Side-chain changes in a minibinder designed against a Roseivirga DUF4142 protein

The target was a DUF4142 domain-containing protein from an unclassified Roseivirga.

Target sequence: MTLVQAQSNKEAEADSVVFFYASLKMRGGLNVVSPIDSVSLPKKGIKQELFKLNASNRLRFVKFAQKELGDPTLSAKINNRTNILEANGDLRQLKSDLDKFLSQNKGNVYNLLNFIFTKPGGEKALKKETRYE

Starting binder sequence: MRKRVFIIILVLVEDDGKEHHVPLPAEASGVTSREARRLVRAGRRLARAIARSGLVKEVDEQTMVLDD

Predicted starting complex, target first:
């Protein structure tokens, strides 16, 4: 006998803020990187949620880079397990990691300053709904 | 050892001149390593079939396998 006990309102409040950026080495050696962004994710299954975040953005990231660099043939070596996200719960640590990466790849990085991640909760949808007047 | 498999096939469709990203998620848990490999390969085949169909603009397939 199994009863479904839908008592889980408290689980929606068990979120953690994760900071992240995307990076990808394109064929030819150029690294493209995004700005640092953040997202609130459920603490349970955080690996699964980061996987979904990667899946929602990887293609968008490549296509944005192609458009920004004016090269529709620009590509990267990507397989079905390629993760473009570097994520950390500690913003200071993530900034340090990014600074190290930029220093190690000086001259071979292009910053995609205007790339906007698709995130759970839809900040794109929120921008549309905040119009007044 | 039991595995948990997550597959997302992201489909790019064009509608009214705008691009839309449609996720097609799948997951399985409690599977053997052999079953997990079989599921991963099946997901790749499906993604390739969707891409070759001519019905969508682009397909991006991603997987994750965790120990259960």
């Amino acid at each position: 006998m199994t009863l479904v006990q839908a008592q889980s309102n408290k689980e929606a409040e068990a979120d953690s803020v994760v900071f992240f950026y995307a990076s990808l080495k394109m064929r030819g050696g150029l690294n493209v990187v995004s700005p640092i962004d953040s997202v609130s994710l459920p603490k349970k299954g955080i690996k699964q949620e980061l996987f979904k975040l990667n899946a929602s953005n990887r293609l968008r990231f490549v296509k944005f880079a192609q458009k920004e660099l004016g090269d529709p043939t620009l590509s990267a070596k990507i397989n079905n397990r390629t993760n473009i996200l570097e994520a950390n719960g500690d913003l200071r640590q993530l900034k340090s990691d990014l600074d190290k990466f930029l220093s190690q790849n000086k001259g071979n990085v292009y910053n995609l300053l205007n790339f906007i991640f698709t995130k759970p909760g839809g900040e794109k949808a929120l921008k549309k709904e905040t119009r007044y007047e | 050892m039991r595995k948990r498999v997550f597959i997302i096939i992201l489909v790019l469709v064009e509608d009214d001149g705008k691009e839309h990203h449609v996720p097609l998620p799948a997951e399985a848990s409690g599977v053997t390593s052999r079953e997990a490999r079989r599921l991963v390969r099946a997901g790749r085949r499906l993604a390739r079939a969707i891409a070759r169909s001519g019905l969508v603009k682009e397909v991006d397939e991603q997987t994750m396998v965790l120990d259960d």

All structures and outcomes described here were computed predictions, and none was measured at the bench.

The first variant, His21Trp/Met64Trp, was predicted to impair binding severely. In the starting binder, which served as the template, His21 lay against target Arg60 and Met64 against target Gln48 and Phe51. The variant could not be placed reliably, perhaps because one or both indole rings were too bulky.

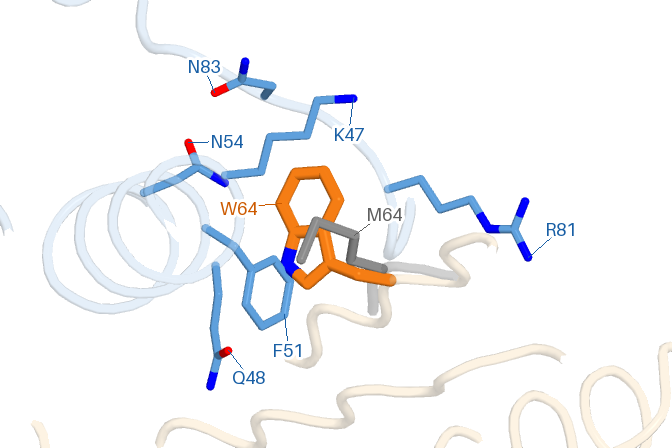
Met64Trp overlaid on the template's pose near target Lys47, Gln48 and Phe51, with old side chains in gray, new ones in orange and target residues in blue. Dashes in these pictures mark polar contacts in a single prediction; some don't hold up in repeat predictions, and the text doesn't count them.

With Phe6Leu/Gln62Leu, predicted affinity decreased sharply. Binder Phe6 had contacted target Gln48 and Phe51, while Gln62 hydrogen-bonded to target Asn54 and the backbone of Ala55. Leucine offers neither an aromatic ring nor a polar side chain, and either loss might explain why no dependable pose emerged.

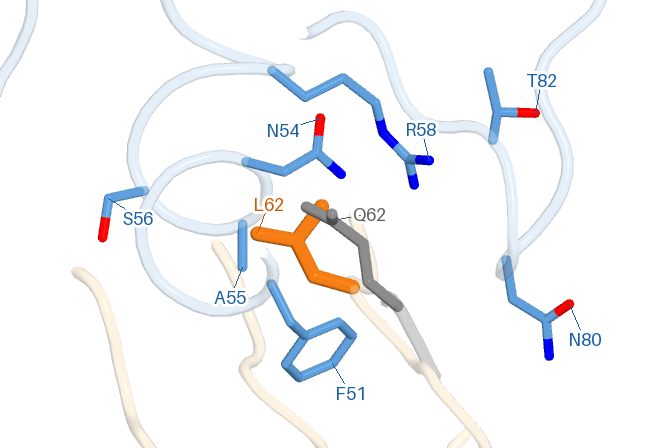
Gln62Leu overlaid on the template's pose near target Phe51, Asn54, Ala55 and Arg58.

Ile8His/Gln62Asn was predicted to improve binding and became the template. Binder His8 kept isoleucine's contacts with target Phe51 and Ala55 but not Lys52. Asn62 gave up the bond to the target's Ala55 backbone, retained that to Asn54 and formed another with Arg58. The shorter amide may have suited these polar neighbours better, although its effect was not separated from that of His8.

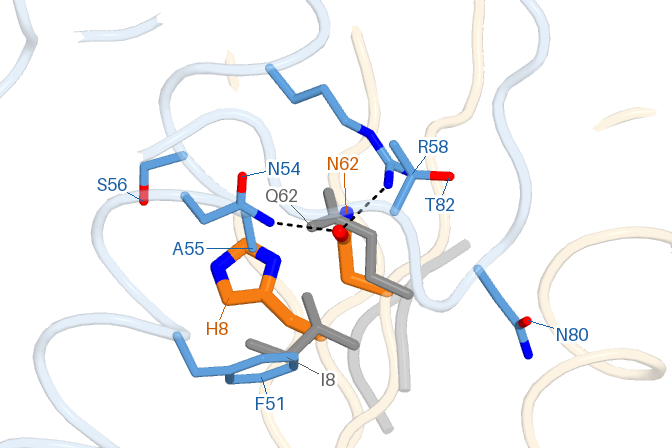
Gln62Asn and Ile8His with target Phe51, Asn54, Ala55 and Arg58.

Computed binding went down steeply for Glu61Asp/Asn62Tyr, which had no credible pose. Binder Glu61 had rested on target Asn80, with its backbone hydrogen-bonded to target Arg58. Aspartate shortened that side chain, while tyrosine probably could not reproduce the bonds of the compact amide next door.

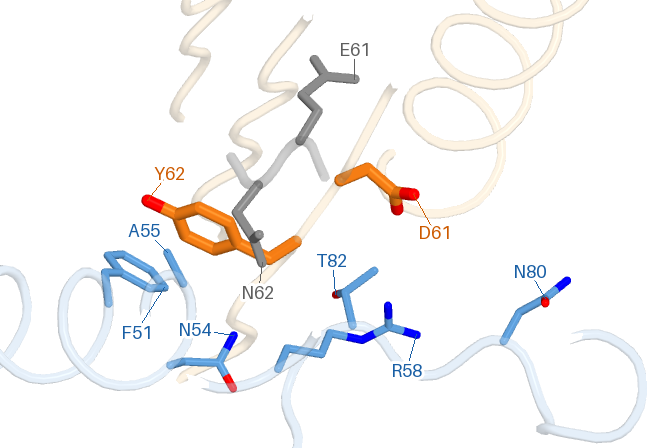
Asn62Tyr and Glu61Asp with target Phe51, Asn54, Arg58 and Asn80.

His21Leu/Ile50Leu/Leu66Glu was expected to help and was carried forward. Binder Leu21 still lay against target Arg60, and helix position 50 remained without steady target contact. Where Leu66 had only grazed target Lys47, Glu66 hydrogen-bonded to target Gln48, and binder Met64 now reached Lys47. A polar group plausibly suited this end of the site, but the changes were not tested singly.

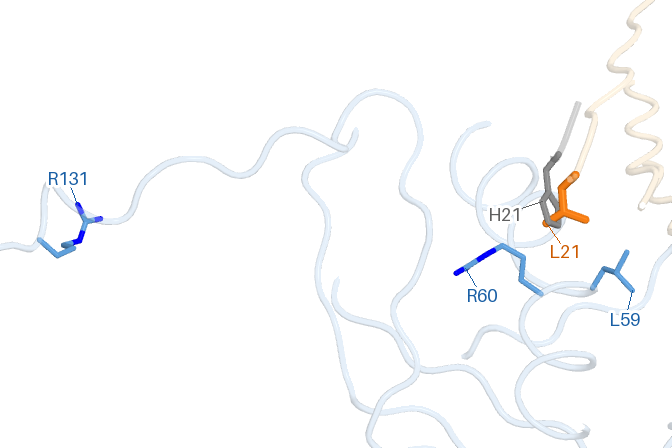
His21Leu with target Leu59 and Arg60.

By the model, Arg44Thr/Asn62Trp was far less likely to bind, and its position on the target was unresolved. Binder Arg44 had only brushed target Asn80. Suspicion therefore fell mainly on tryptophan, which replaced the amide bonded to target Asn54 and Arg58 with a much larger ring system.

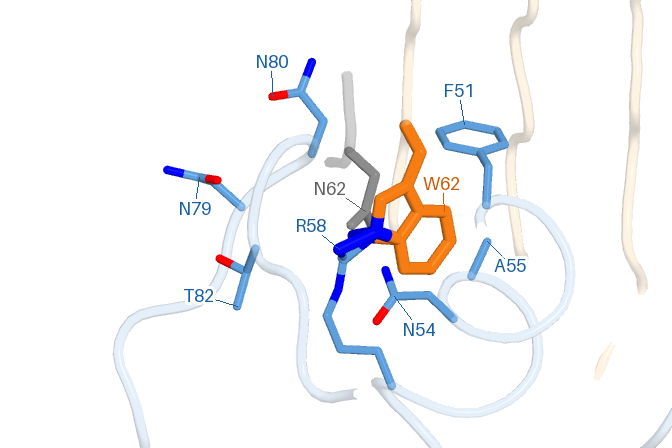
Asn62Trp with target Phe51, Asn54, Ala55 and Arg58.

Predicted affinity increased with Leu21Phe/Ser33Ala, the next template. Leucine on the binder's second strand had touched only target Arg60, whereas phenylalanine also covered Leu59 and Lys63. A flat ring can lie across a leucine and the aliphatic stems of basic residues, which probably contributed. Binder position 33 made no lasting target contact, though alanine may have stabilized its helix.

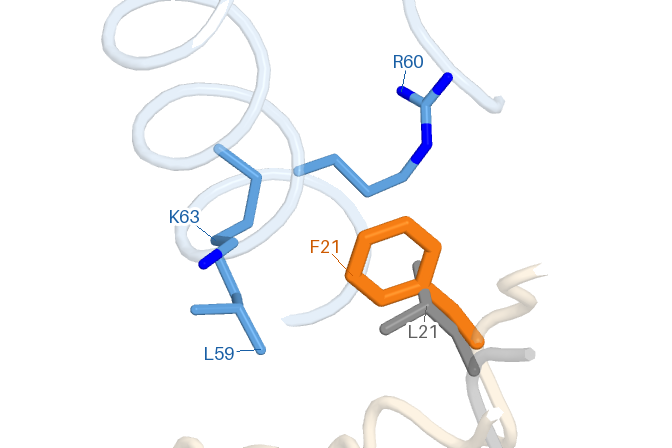
Leu21Phe with target Leu59, Arg60 and Lys63.

Arg44Met/Asp60Thr/Glu66Asp was expected to hurt considerably. In the template, binder Arg44 had no steady partner on the target, but Asp60 formed a salt bridge with target Arg58, and Glu66 now formed one with target Lys47. Removing the first acid and shortening the second may have cost both pairings, although the pose was too uncertain to tell.

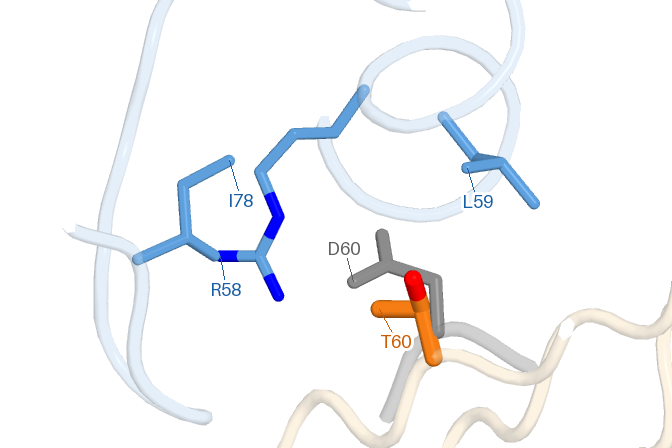
Asp60Thr overlaid on the template's pose near target Arg58 and Leu59.

For Phe6Val/Leu12Met, computed binding went down. Binder Val6 still met target Gln48 and Phe51 and added Lys52, while Met12 touched target Lys63 as leucine had. The contacts alone did not explain the decline, though valine may have covered Phe51 less fully than a ring.

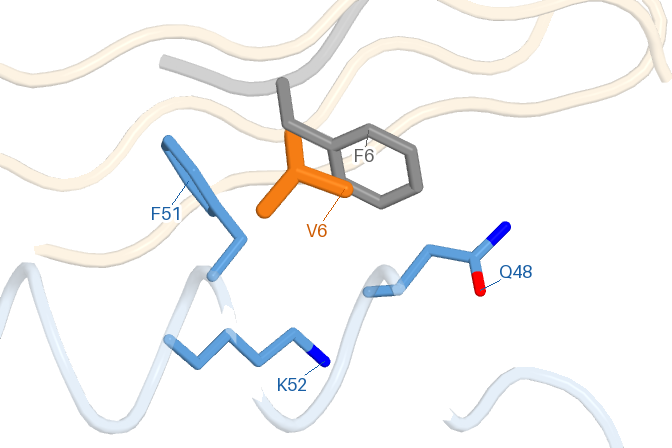
Phe6Val with target Gln48, Phe51 and Lys52.

Glu27Thr/Glu61Lys was predicted to impair binding greatly. Binder position 27 had no steady target contact in either form. Lys61 lost both the packing against target Asn80 and the backbone bond to target Arg58, and binder Asn62 lost its bond to target Asn54. A positive charge near Arg58 may have unsettled this stretch of the third strand.

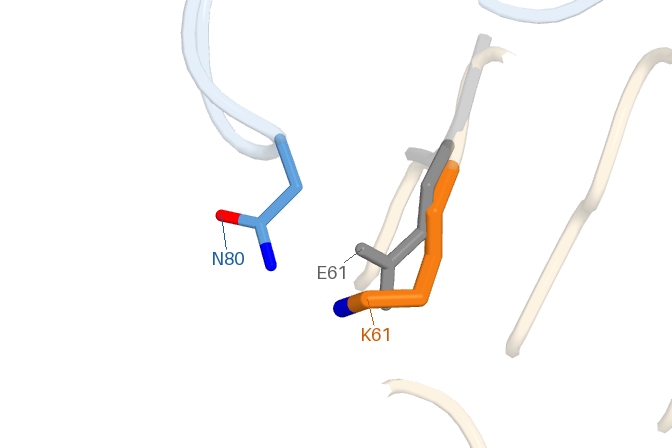
Glu61Lys with target Asn80.

Arg4Gln/Glu27Asp/Glu61Val left predicted affinity essentially unchanged, and the template was retained. Binder position 4 still skimmed target Gln48, and position 27 stayed clear of the target. Val61 no longer rested on target Asn80 but preserved the backbone bond to Arg58, suggesting that this bond mattered more than the acid. Elsewhere, binder Glu66 traded its bond to target Gln48 for packing against Lys47, and binder Glu58 packed less against target Lys63.

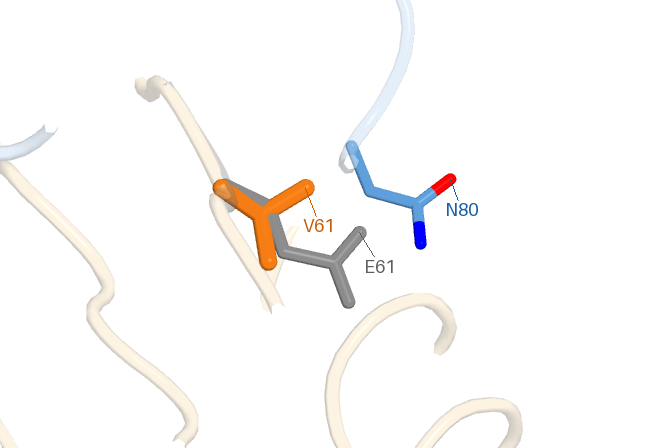
Glu61Val with target Asn80.

A large fall in computed binding followed Glu27Asp/Glu58Arg. Binder Arg58 kept glutamate's contact with target Leu59 but lost the packing and salt bridge with target Lys63. Since Asp27 remained off the interface and had just been tolerated, the charge reversal beside a lysine was the likely cause.

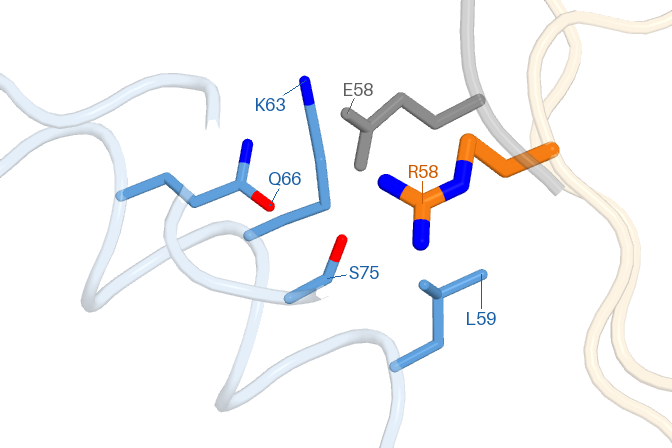
Glu58Arg with target Leu59 and Lys63.

The model rated Phe21Trp/Thr63Glu/Glu66Tyr much less likely to bind and gave it no trustworthy pose. It enlarged the binder's ring over target Leu59, Arg60 and Lys63 and removed the acid paired with target Lys47. It also replaced Thr63, a strand-favoring residue whose backbone bonded to that of target Asn80. Any of these could have been responsible.

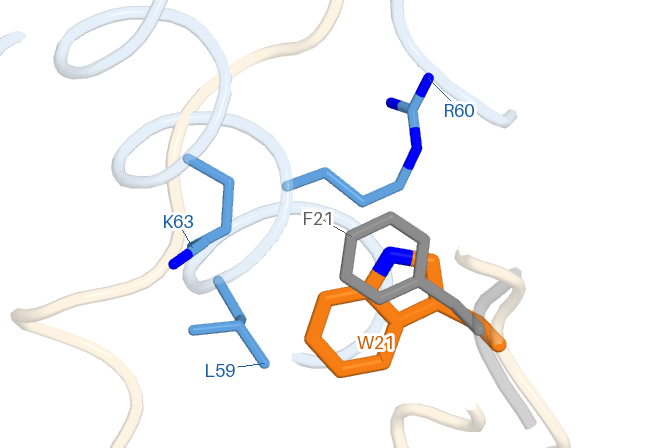
Phe21Trp overlaid on the template's pose near target Leu59, Arg60 and Lys63.

Predicted affinity decreased markedly with Glu27Asp/Glu61Asn. Binder Asp27 again made no steady contact, while the backbone of Asn61 bonded to target Asn80 instead of Arg58. Binder Asn62 lost its bond to target Asn54, and Thr63 its backbone pairing with target Asn80. Asparagine favors strands less than valine does and may have distorted this one, a loss that new contact between binder Phe6 and target Lys52 did not offset.

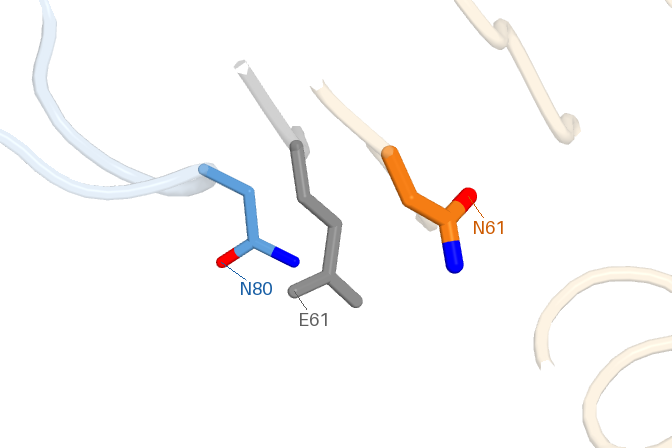
Glu61Asn with target Asn80.

Phe21Val/Met64Tyr was expected to hurt badly, and no convincing complex was obtained. Valine was probably too small to span target Leu59, Arg60 and Lys63. Tyrosine, like tryptophan earlier, may have fitted poorly where the binder's flexible methionine had lain along target Lys47, Gln48 and Phe51.

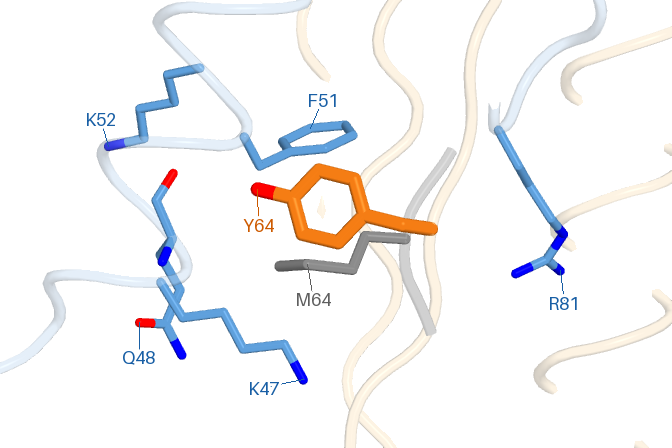
Met64Tyr overlaid on the template's pose near target Lys47, Gln48 and Phe51.

Computed binding also dropped steeply for Phe21Trp/Asn62Leu, which lacked a settled pose. Leucine resembles asparagine in size, but its side chain could not hydrogen-bond to target Asn54 or Arg58. Tryptophan may additionally have crowded target Arg60, although neither substitution was ever tested alone.

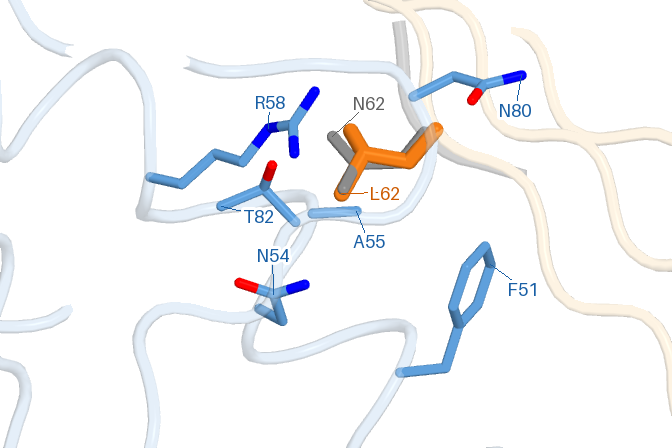
Asn62Leu with target Phe51, Asn54, Ala55 and Arg58.

Arg4Glu/Glu27Ile was predicted to impair binding strongly and could not be positioned with confidence. Binder Arg4 had scarcely reached target Gln48, and Glu27 had no steady target contact, so the interface contacts did not account for this result.

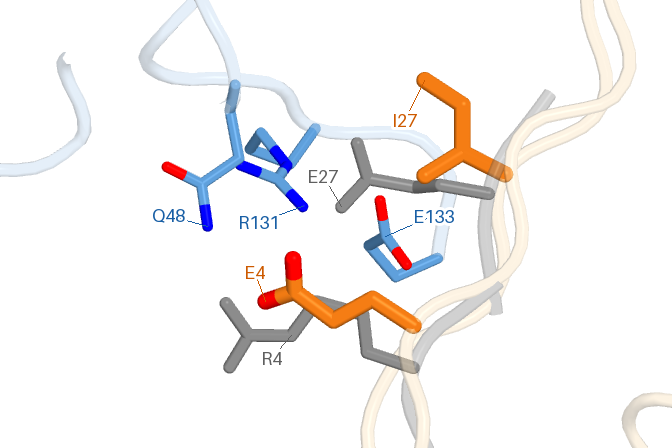
Glu27Ile and Arg4Glu overlaid on the template's pose near target Gln48, Arg131 and Glu133.

Leu12Phe/Phe21Tyr/Val65Ala was far less likely to bind, by the model, and its pose was unreliable. Binder Leu12 and Phe21 had both leaned on target Lys63, so enlarging them together may have crowded it. Binder Val65 had no steady target contact, but alanine could have weakened the strand.

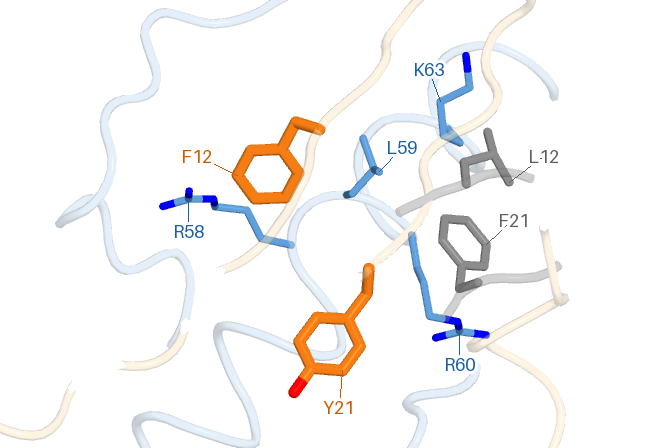
Phe21Tyr and Leu12Phe overlaid on the template's pose near target Leu59, Arg60 and Lys63.

The best design overall was the seventh variant, which differed from the start by Ile8His/His21Phe/Ser33Ala/Ile50Leu/Gln62Asn/Leu66Glu. Its interface was modelled with confidence, and its predicted binding was far better than that of the starting binder.

Final binder sequence: MRKRVFIHILVLVEDDGKEHFVPLPAEASGVTAREARRLVRAGRRLARALARSGLVKEVDENTMVEDD

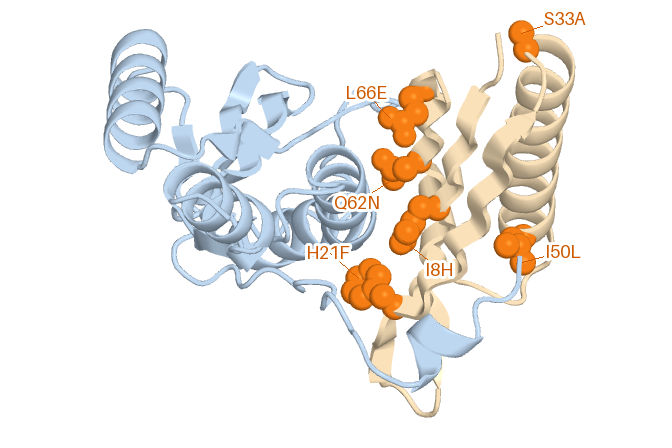
The final complex, with the target in pale blue, the binder in pale orange and side chains that differ from the start as orange spheres.

Taken together, the predictions favored a binder whose strands covered the target's helical face from Lys47 to Lys63 and met the loop at Asn80. Acids at binder positions 58, 60 and 66 paired with target Lys63, Arg58 and Lys47, respectively. A small amide at binder position 62 served target Asn54 and Arg58, flanked by backbone bonds from position 61 (glutamate or valine) to target Arg58 and from Thr63 to target Asn80. For packing, the favored binder residues were Phe6, His8 and Met64 around target Phe51, Phe21 across target Leu59, Arg60 and Lys63, and Leu12 beside target Lys63.

The predictions argued against a positive charge at binder position 58 or 61, asparagine or aspartate at 61, leucine or aromatics at 62, and large rings at 64. They also disfavored smaller side chains at binder position 6, and valine or rings larger than phenylalanine at 21. Because every variant combined changes, these preferences remained inferences.